# A helical minibinder against ribosomal protein L9

The starting design is a 93-residue minibinder that lays its second helix across ribosomal protein L9 from Streptococcus, at a site made largely of loops. Every structure here, like every gain, loss or lack of change, is a computed estimate rather than a measurement.

Target sequence: MIKKNLAKEATNQAIGELKGKQKSEEKHAAELLAEARRVKEQLEKEENRLQFTEKVGPDGRTFGSITAKKIAEGLQKQFGIKIDKRHIELEHPIRAIGLIEVPVKLHKEVNAQIKINIKNSAE

Starting design: SLNYSPEERRRILRRLRRRLRRLERELQRHKRVFLRQRAELKRQMRENAPPDDEALRDEYTTQIMDLLDAFAEIEDRYYKQIGDVMERIIEVQ

Predicted structure:
Amino acid sequence: MIKKNLAKEATNQAIGELKGKQKSEEKHAAELLAEARRVKEQLEKEENRLQFTEKVGPDGRTFGSITAKKIAEGLQKQFGIKIDKRHIELEHPIRAIGLIEVPVKLHKEVNAQIKINIKNSAE
Amino acid sequence: SLNYSPEERRRILRRLRRRLRRLERELQRHKRVFLRQRAELKRQMRENAPPDDEALRDEYTTQIMDLLDAFAEIEDRYYKQIGDVMERIIEVQ
Repeated sequence: MIKKNLAKEATNQAIGELKGKQKSEEKHAAELLAEARRVKEQLEKEENRLQFTEKVGPDGRTFGSITAKKIAEGLQKQFGIKIDKRHIELEHPIRAIGLIEVPVKLHKEVNAQIKINIKNSAE
Repeated sequence: SLNYSPEERRRILRRLRRRLRRLERELQRHKRVFLRQRAELKRQMRENAPPDDEALRDEYTTQIMDLLDAFAEIEDRYYKQIGDVMERIIEVQ
């Protein structure tokens, strides 16, 4: 009976398949990192400053708020930039006029700033 | 131009200012509830989701963002009412 030779050949095949899978995963990880860096470069261009217009009440606060959802939708609509809203780091809705930058985590090694301008609709 | 006597004006302003304070207190209560609920979800995420389990952390992040969206809608409604009351106060003064 030659079971031992067949088991040895099966073990060698399994080792080879594992090494191939490992190399493919490393290439995929590098591609994700490179894509995150490309998106960061796009987000941080001044010409890709996200624009909102809001009506302001008597106390200076805007009637409508800017949420992470609105930011992600705005980036897609205004610049064709797709961002996962869950990774936009916004602890409170934005309710003030002005220039602001909001952090976003694009990858564990890549963070970016989303540039935003919120204008008073009466200006 | 307004046709109120001084006494009528004082009474109207007291009522409007009382309503304004009530609206602000109600909004603050909603904010405290939101902050407590968000803090609890963040605590659960810290305890249950290791940093490398992105799917589980994304699930918690989705729940946190749903809370924020719901609170933002409530806040928008309160600020509209607050703004209307403030404009009325300005008119009467």

Along binder helix 2, Asp58, Thr61 and Met65 meet target Arg86, while Leu68 and Ala72 rest on target Pro93. Glu75, Asp76 and Tyr79 gather around target Arg95, and Met86 and Glu87 lie against target Pro58. From helix 1, Arg38 and Lys42 form salt bridges with target Glu91.

Each candidate is built from the reference, the best design so far, and compared with it. Residues belong to the binder unless marked as the target's.

## The acidic contacts of helix 2

What happens when Asp58Leu is paired with Met65Arg?

Prediction: The pair is predicted to be deleterious, so the reference stays. Leu58 still touches target Arg86 but gives up the salt bridge to it and a hydrogen bond to target His87. Residue 65 leaves target Lys85 and Arg86 to hydrogen-bond with the backbone of target Ile88 and Leu90, which apparently does not make up for the losses.

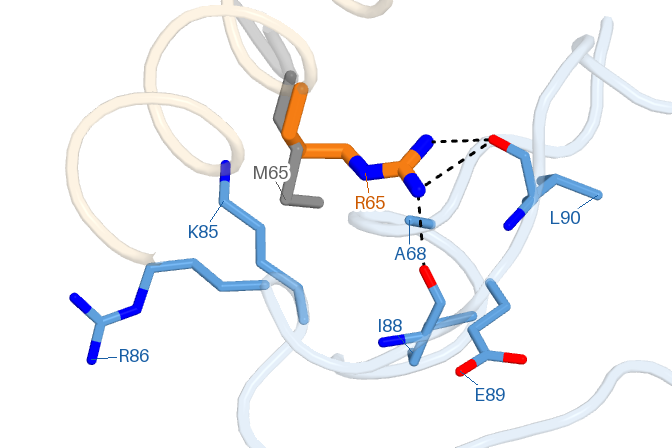
Met65Arg is shown near target Lys85, Arg86, Ile88 and Leu90, with the old side chain gray, the new one orange and the target residues blue. Throughout, dashed lines are the polar contacts of just the one model drawn; the description keeps to bonds found in a majority of the models.

How does a candidate with Asp58Glu, Met65Ile, Asp69Ser and Asp76Ser fare?

Prediction: The set is predicted to be strongly deleterious, and the binder cannot be placed reliably. In the reference, Asp76 hydrogen-bonds to target Ser65 and pairs with target Arg95. A short, uncharged serine cannot keep that salt bridge, which may contribute.

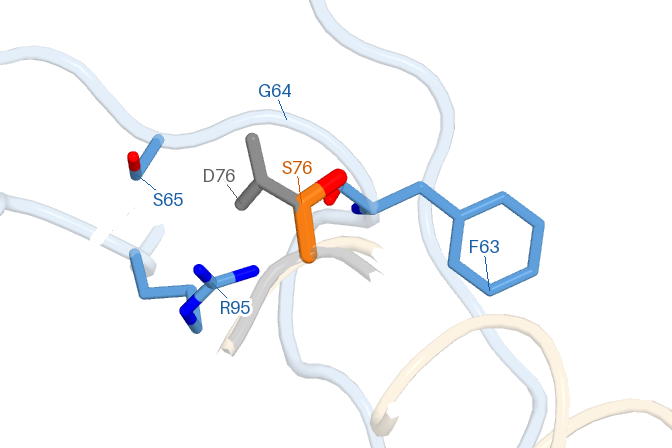
Asp76Ser is overlaid on the reference pose beside target Gly64, Ser65 and Arg95.

What follows from Leu35Trp, Ala72Met, Glu75Arg and Ile90Arg?

Prediction: A strongly deleterious effect is predicted, with no dependable pose. Glu75Arg puts a positive charge where an acid pairs with target Arg95, so repulsion is plausible. Methionine may also crowd the spot where the small Ala72 meets target Pro93.

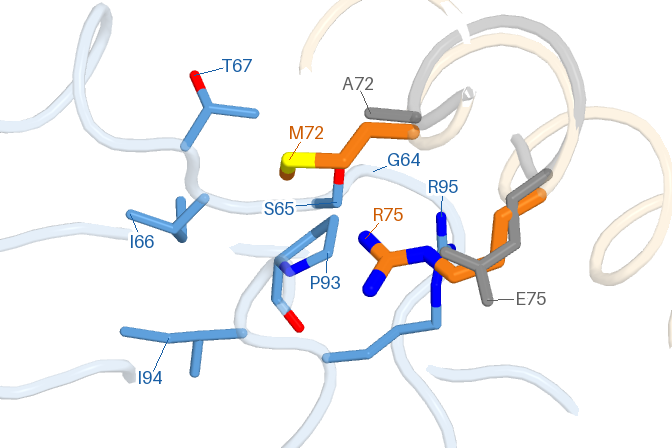
Glu75Arg and Ala72Met are laid onto the reference pose near target Pro93 and Arg95.

## Around target Pro93, Arg95 and Arg61

What is the effect of Thr62Met, Leu68Tyr, Tyr79Leu and Glu87Ser?

Prediction: Together they are predicted to be strongly deleterious, leaving the new contacts uncertain. Tyr79 normally lies against target Arg61 and Arg95 and hydrogen-bonds to the former, and leucine has neither its ring nor its hydroxyl. A bulkier residue 68 beside target Pro93 could add to the cost.

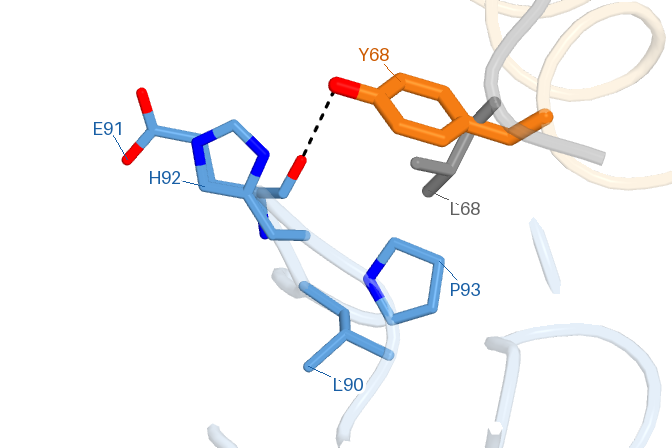
Leu68Tyr appears with target Glu91, His92 and Pro93.

What if Tyr79Leu comes with Leu35Tyr, Asp69Trp and Glu87Met?

Prediction: This combination is also predicted to be strongly deleterious, and no trustworthy arrangement emerges. The shared loss of Tyr79 is a suspect, although both candidates also replace Glu87, which touches target Pro58.

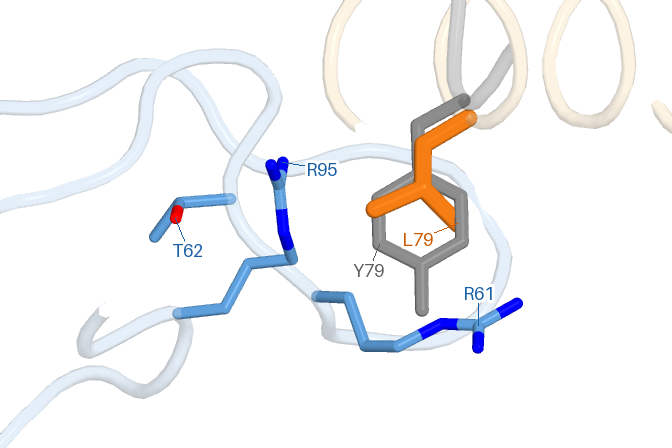
Tyr79Leu is superimposed on the reference pose by target Arg61 and Arg95.

How do Arg38Asn, Asp58Asn and Asp76Asn affect the design?

Prediction: They are predicted to be strongly deleterious, and the binder's position is unresolved. The original residues form salt bridges with target Glu91, Arg86 and Arg95, respectively. Asparagine resembles aspartate in shape but is neutral, which suggests that charge matters at one or more of these sites.

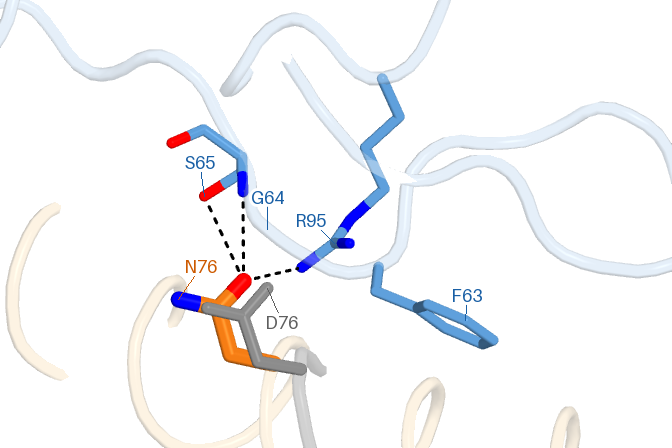
Asp76Asn is drawn with target Gly64, Ser65 and Arg95.

What comes of Thr61Ile, Leu68His and Tyr79Asp?

Prediction: The trio is predicted to be strongly deleterious, without a reliable pose. Aspartate might seem a good match for target Arg61 and Arg95, but it probably lacks the reach and surface of tyrosine. The substitutions facing target Arg86 and Pro93 may share the blame.

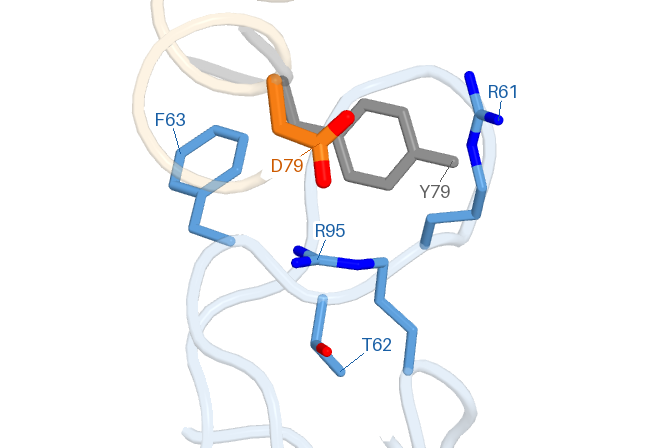
Tyr79Asp is placed on the reference pose near target Arg61, Phe63 and Arg95.

What does Tyr79Asp do alongside Phe34Asn?

Prediction: Again the predicted effect is strongly deleterious and the placement uncertain. Phe34 makes no lasting target contact, which points toward the loss of Tyr79, though removing a large hydrophobic residue from helix 1 could also unsettle the binder's fold.

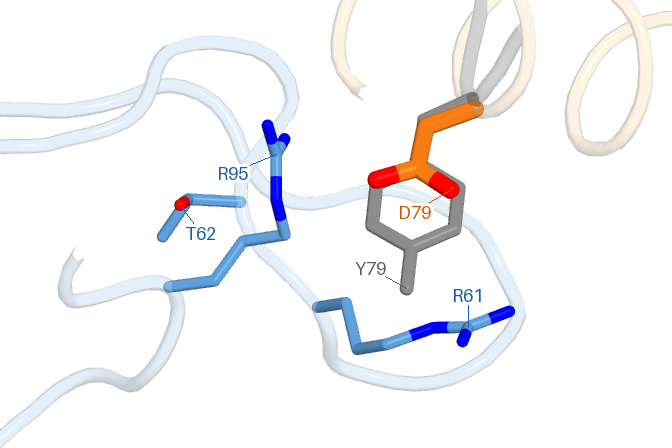
Tyr79Asp is overlaid on the reference pose with target Arg61, Thr62 and Arg95.

How do Asp69Ile, Asp76Gln and Tyr79Asn perform together?

Prediction: They are predicted to be strongly deleterious, and their contacts cannot be assigned. Target Arg95 is deprived of both the charge of Asp76 and the ring of Tyr79, a plausible reason for the decline.

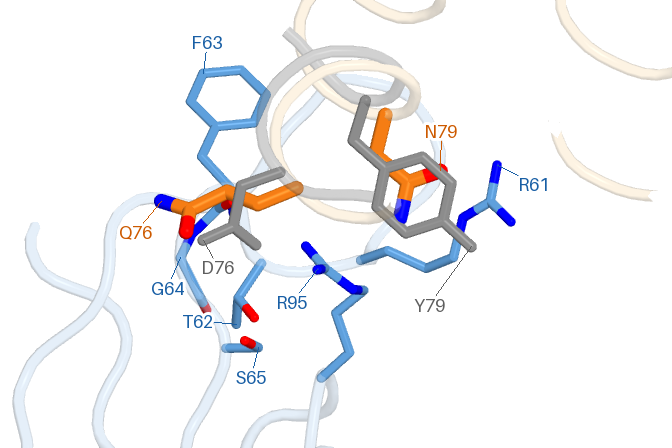
Tyr79Asn and Asp76Gln are laid onto the reference pose among target Arg61, Ser65 and Arg95.

What results from Lys42Arg, Asp58Leu, Tyr79Trp and Glu87Asp?

Prediction: The set is predicted to be strongly deleterious, with no settled pose. Tryptophan is aromatic, but it is larger than tyrosine and lacks the hydroxyl suited to target Arg61. Leu58 also cannot form a salt bridge with target Arg86, so the cause remains open.

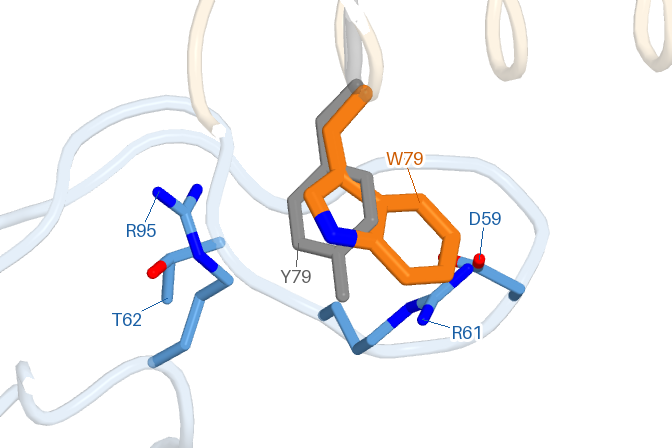
Tyr79Trp is superimposed on the reference pose near target Asp59, Arg61 and Arg95.

## The flanks at target Arg86, Glu91 and Pro58

What happens with Arg38Asp, Met65Phe and Ala72Asp?

Prediction: The outcome is predicted to be strongly deleterious, and the geometry is unreliable. Asp38 may repel target Glu91, the partner of Arg38. Meanwhile, a rigid ring replaces flexible methionine against target Lys85 and Arg86, and a charge appears beside the nonpolar target Pro93. The starting design remains the reference.

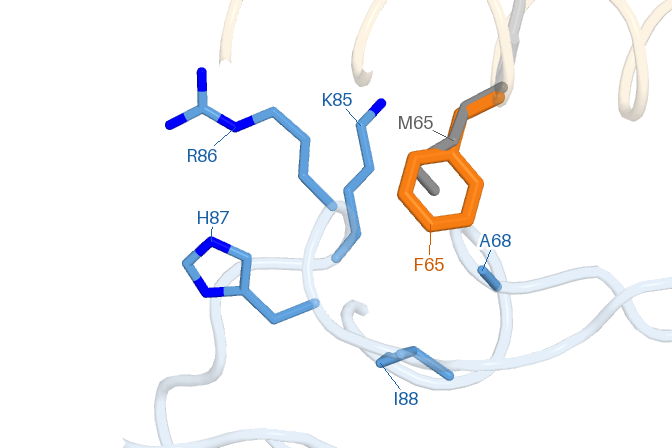
Met65Phe is placed on the reference pose beside target Lys85, Arg86 and Ile88.

How does the pairing of Lys42Arg and Met86Gln fare?

Prediction: It is predicted to be beneficial, and both substitutions enter the reference. Arg42 keeps the salt bridge with target Glu91. Gln86 preserves methionine's contact with target Pro58 while its amide adds a hydrogen bond to target Asp59, and Ile90 now settles against target Pro58 too. The added bond is a plausible source of the gain, but neither substitution is tested alone.

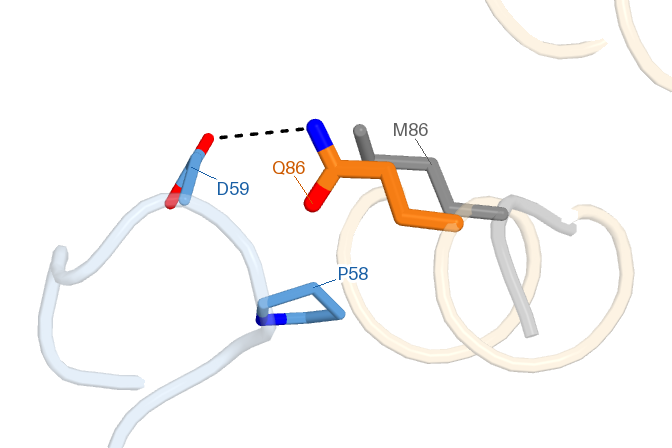
Met86Gln is shown with target Pro58 and Asp59.

What is the effect of Glu59Gln, Thr61Ile, Leu68Glu and Asp84Leu?

Prediction: The group is predicted to be beneficial and is carried forward. Ile61 touches target Arg86 as threonine does, Leu84 grazes target Phe63, and Asp69 gains contact with target Lys69. Gln59 makes no steady contact, however, residue 68 lets go of target Pro93, and hydrogen bonds to target Glu91 and His87 disappear. The contacts do not clearly explain the gain.

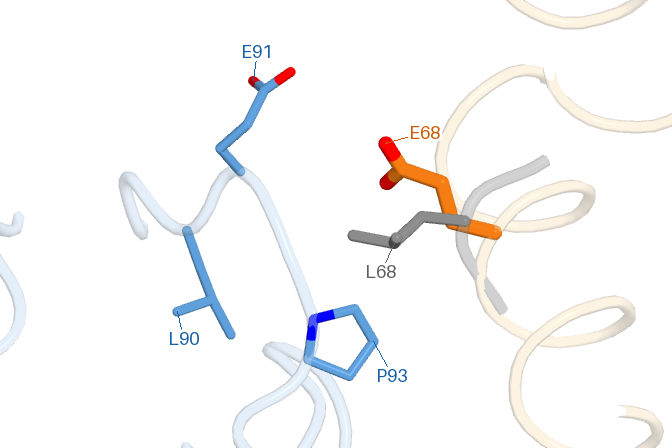
Leu68Glu appears near target Leu90, Glu91 and Pro93.

What follows from Leu2Glu, Thr62Asp and Ala70Lys?

Prediction: A beneficial effect is predicted, and all three join the reference. Where Thr62 only brushes target Arg86, Asp62 forms a salt bridge, giving that arginine a second acidic partner beside Asp58. This is the likeliest explanation, although Glu2 and Lys70, which lack steady target contacts, could help indirectly.

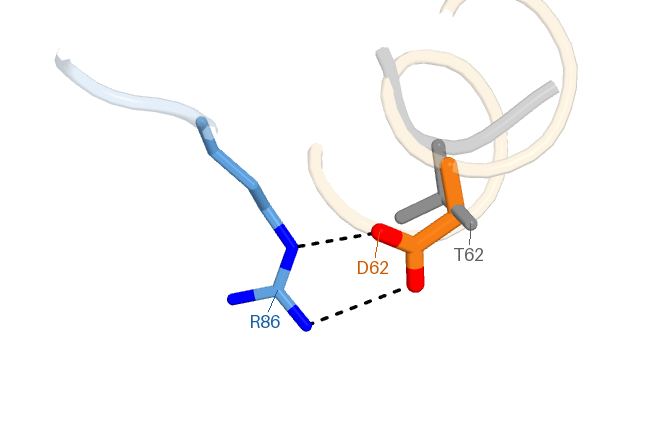
Thr62Asp is drawn with target Arg86.

## The target loop from Pro58 to Ser65

How do Ala72Asn, Asp76Ala and Tyr79Asn affect the design?

Prediction: They are predicted to be strongly deleterious and are not kept. Ala76 loses the hydrogen bonds to target Ser65 and the salt bridge to target Arg95. Asn79 trades target Arg61 and Arg95 for packing and a backbone hydrogen bond at target Phe63, while Asn72 meets target Thr67. These seem poor replacements, and Arg42 also loses its salt bridge.

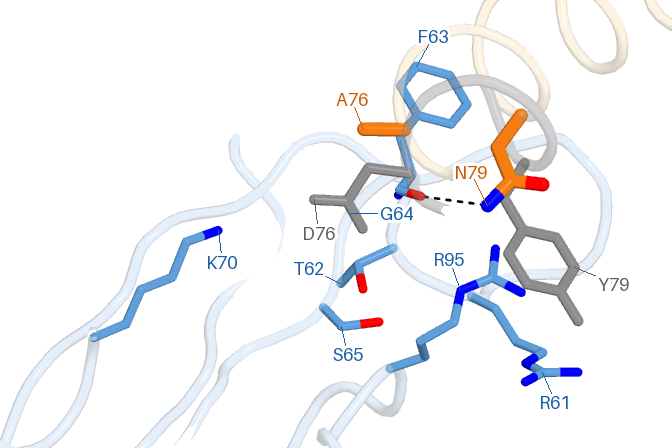
Tyr79Asn and Asp76Ala are shown among target Arg61, Phe63, Ser65 and Arg95.

What if Tyr79Asn comes with Lys80Glu and Glu87Phe?

Prediction: This set is predicted to be deleterious, so the reference stands. Phe87 covers target Gly57 as well as target Pro58, and residue 80 stays against target Phe63. Asn79, however, only skims the target, and the links from Gln86 to target Asp59 and from Arg42 to target Glu91 vanish. Those losses probably outweigh the added packing.

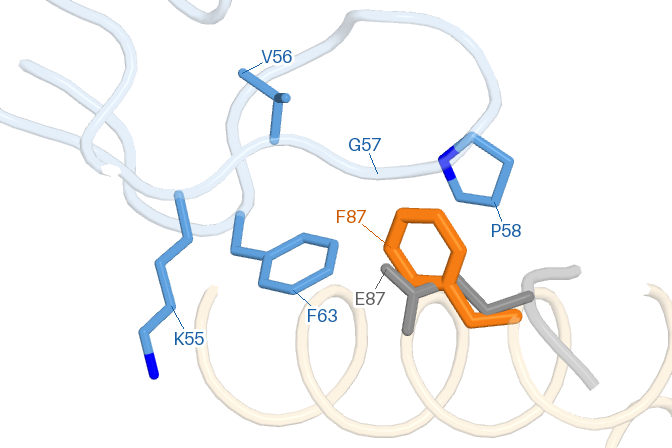
Glu87Phe appears beside target Gly57, Pro58 and Phe63.

What comes of Asp58Ser, Asp69Leu, Leu84Met and Gln86Lys?

Prediction: The combination is predicted to be strongly deleterious and is set aside. Ser58 forfeits the salt bridge with target Arg86, Leu69 hardly reaches target Lys69, and Met84 has no steady contact. Lys86 pairs with target Asp59 but brings a positive charge close to target Arg61, which may be why Tyr79 loses its hydrogen bond there.

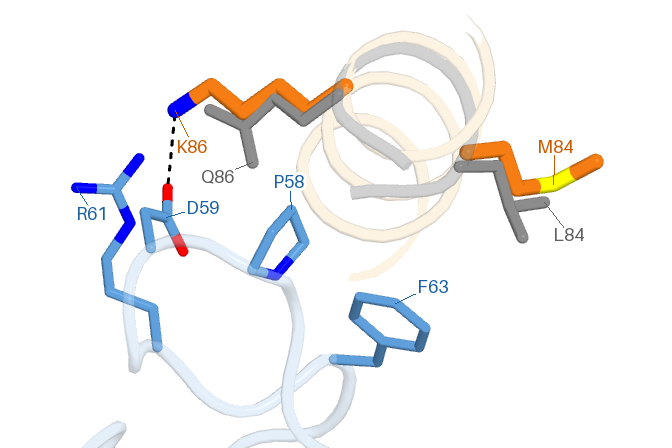
Gln86Lys and Leu84Met are drawn with target Pro58, Asp59, Arg61 and Phe63.

How does a candidate with Tyr79His and Ile82Asp fare?

Prediction: The pair is predicted to be deleterious and is not adopted. His79 keeps a hydrogen bond to target Arg61 but leans on target Phe63 instead of target Arg95, and residue 82 loses its faint contact with target Arg61. The Arg42 salt bridge and the Gln86 hydrogen bond also disappear, so the cost may be spread across the interface.

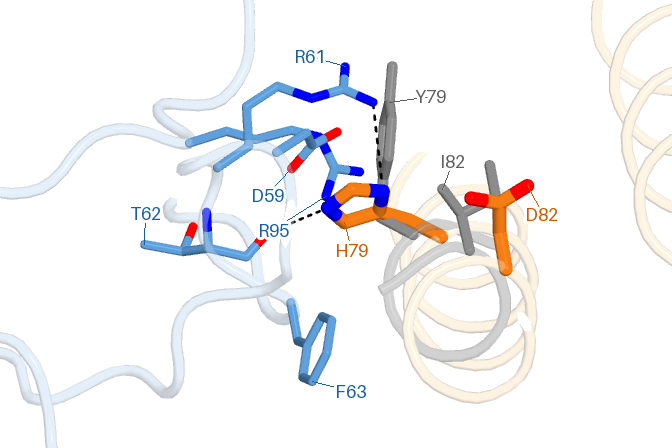
Tyr79His and Ile82Asp are shown near target Arg61, Phe63 and Arg95.

## The whole interface

The best design overall carries Leu2Glu, Lys42Arg, Glu59Gln, Thr61Ile, Thr62Asp, Leu68Glu, Ala70Lys, Asp84Leu and Met86Gln. Together they are predicted to be strongly beneficial relative to the start, and the interface is modelled with confidence.

Final design: SENYSPEERRRILRRLRRRLRRLERELQRHKRVFLRQRAELRRQMRENAPPDDEALRDQYIDQIMDLEDKFAEIEDRYYKQIGLVQERIIEVQ

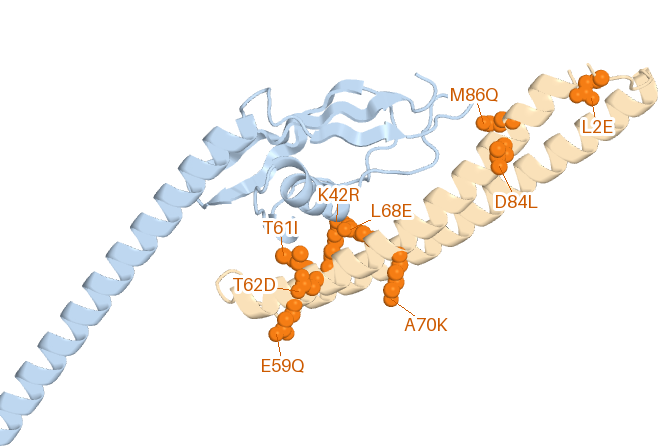
The final complex shows the target in pale blue and the binder in pale orange, with side chains that differ from the start as orange spheres.

The predictions favor a helix that presents acids to the target's arginines: Asp58 and Asp62 for target Arg86, supported by nonpolar Ile61 and Met65, and Glu75 and Asp76 for target Arg95. Asp76 also hydrogen-bonds to target Ser65, and Tyr79 offers both a ring and a hydroxyl to target Arg61. On the flanks, they favor positive residues at 38 and 42 facing target Glu91, a neutral hydrogen-bonding residue at 86 facing target Asp59, and packing from Glu87 and Ile90 against target Pro58.

They disfavor replacing Tyr79, Asp76, Asp58, Asp69 or Met65, enlarging Ala72, reversing the charge at 38 or 75, and placing a positive charge at 86. Because every candidate combines substitutions, these preferences are inferences, best supported where they recur, as at Tyr79 and Asp76.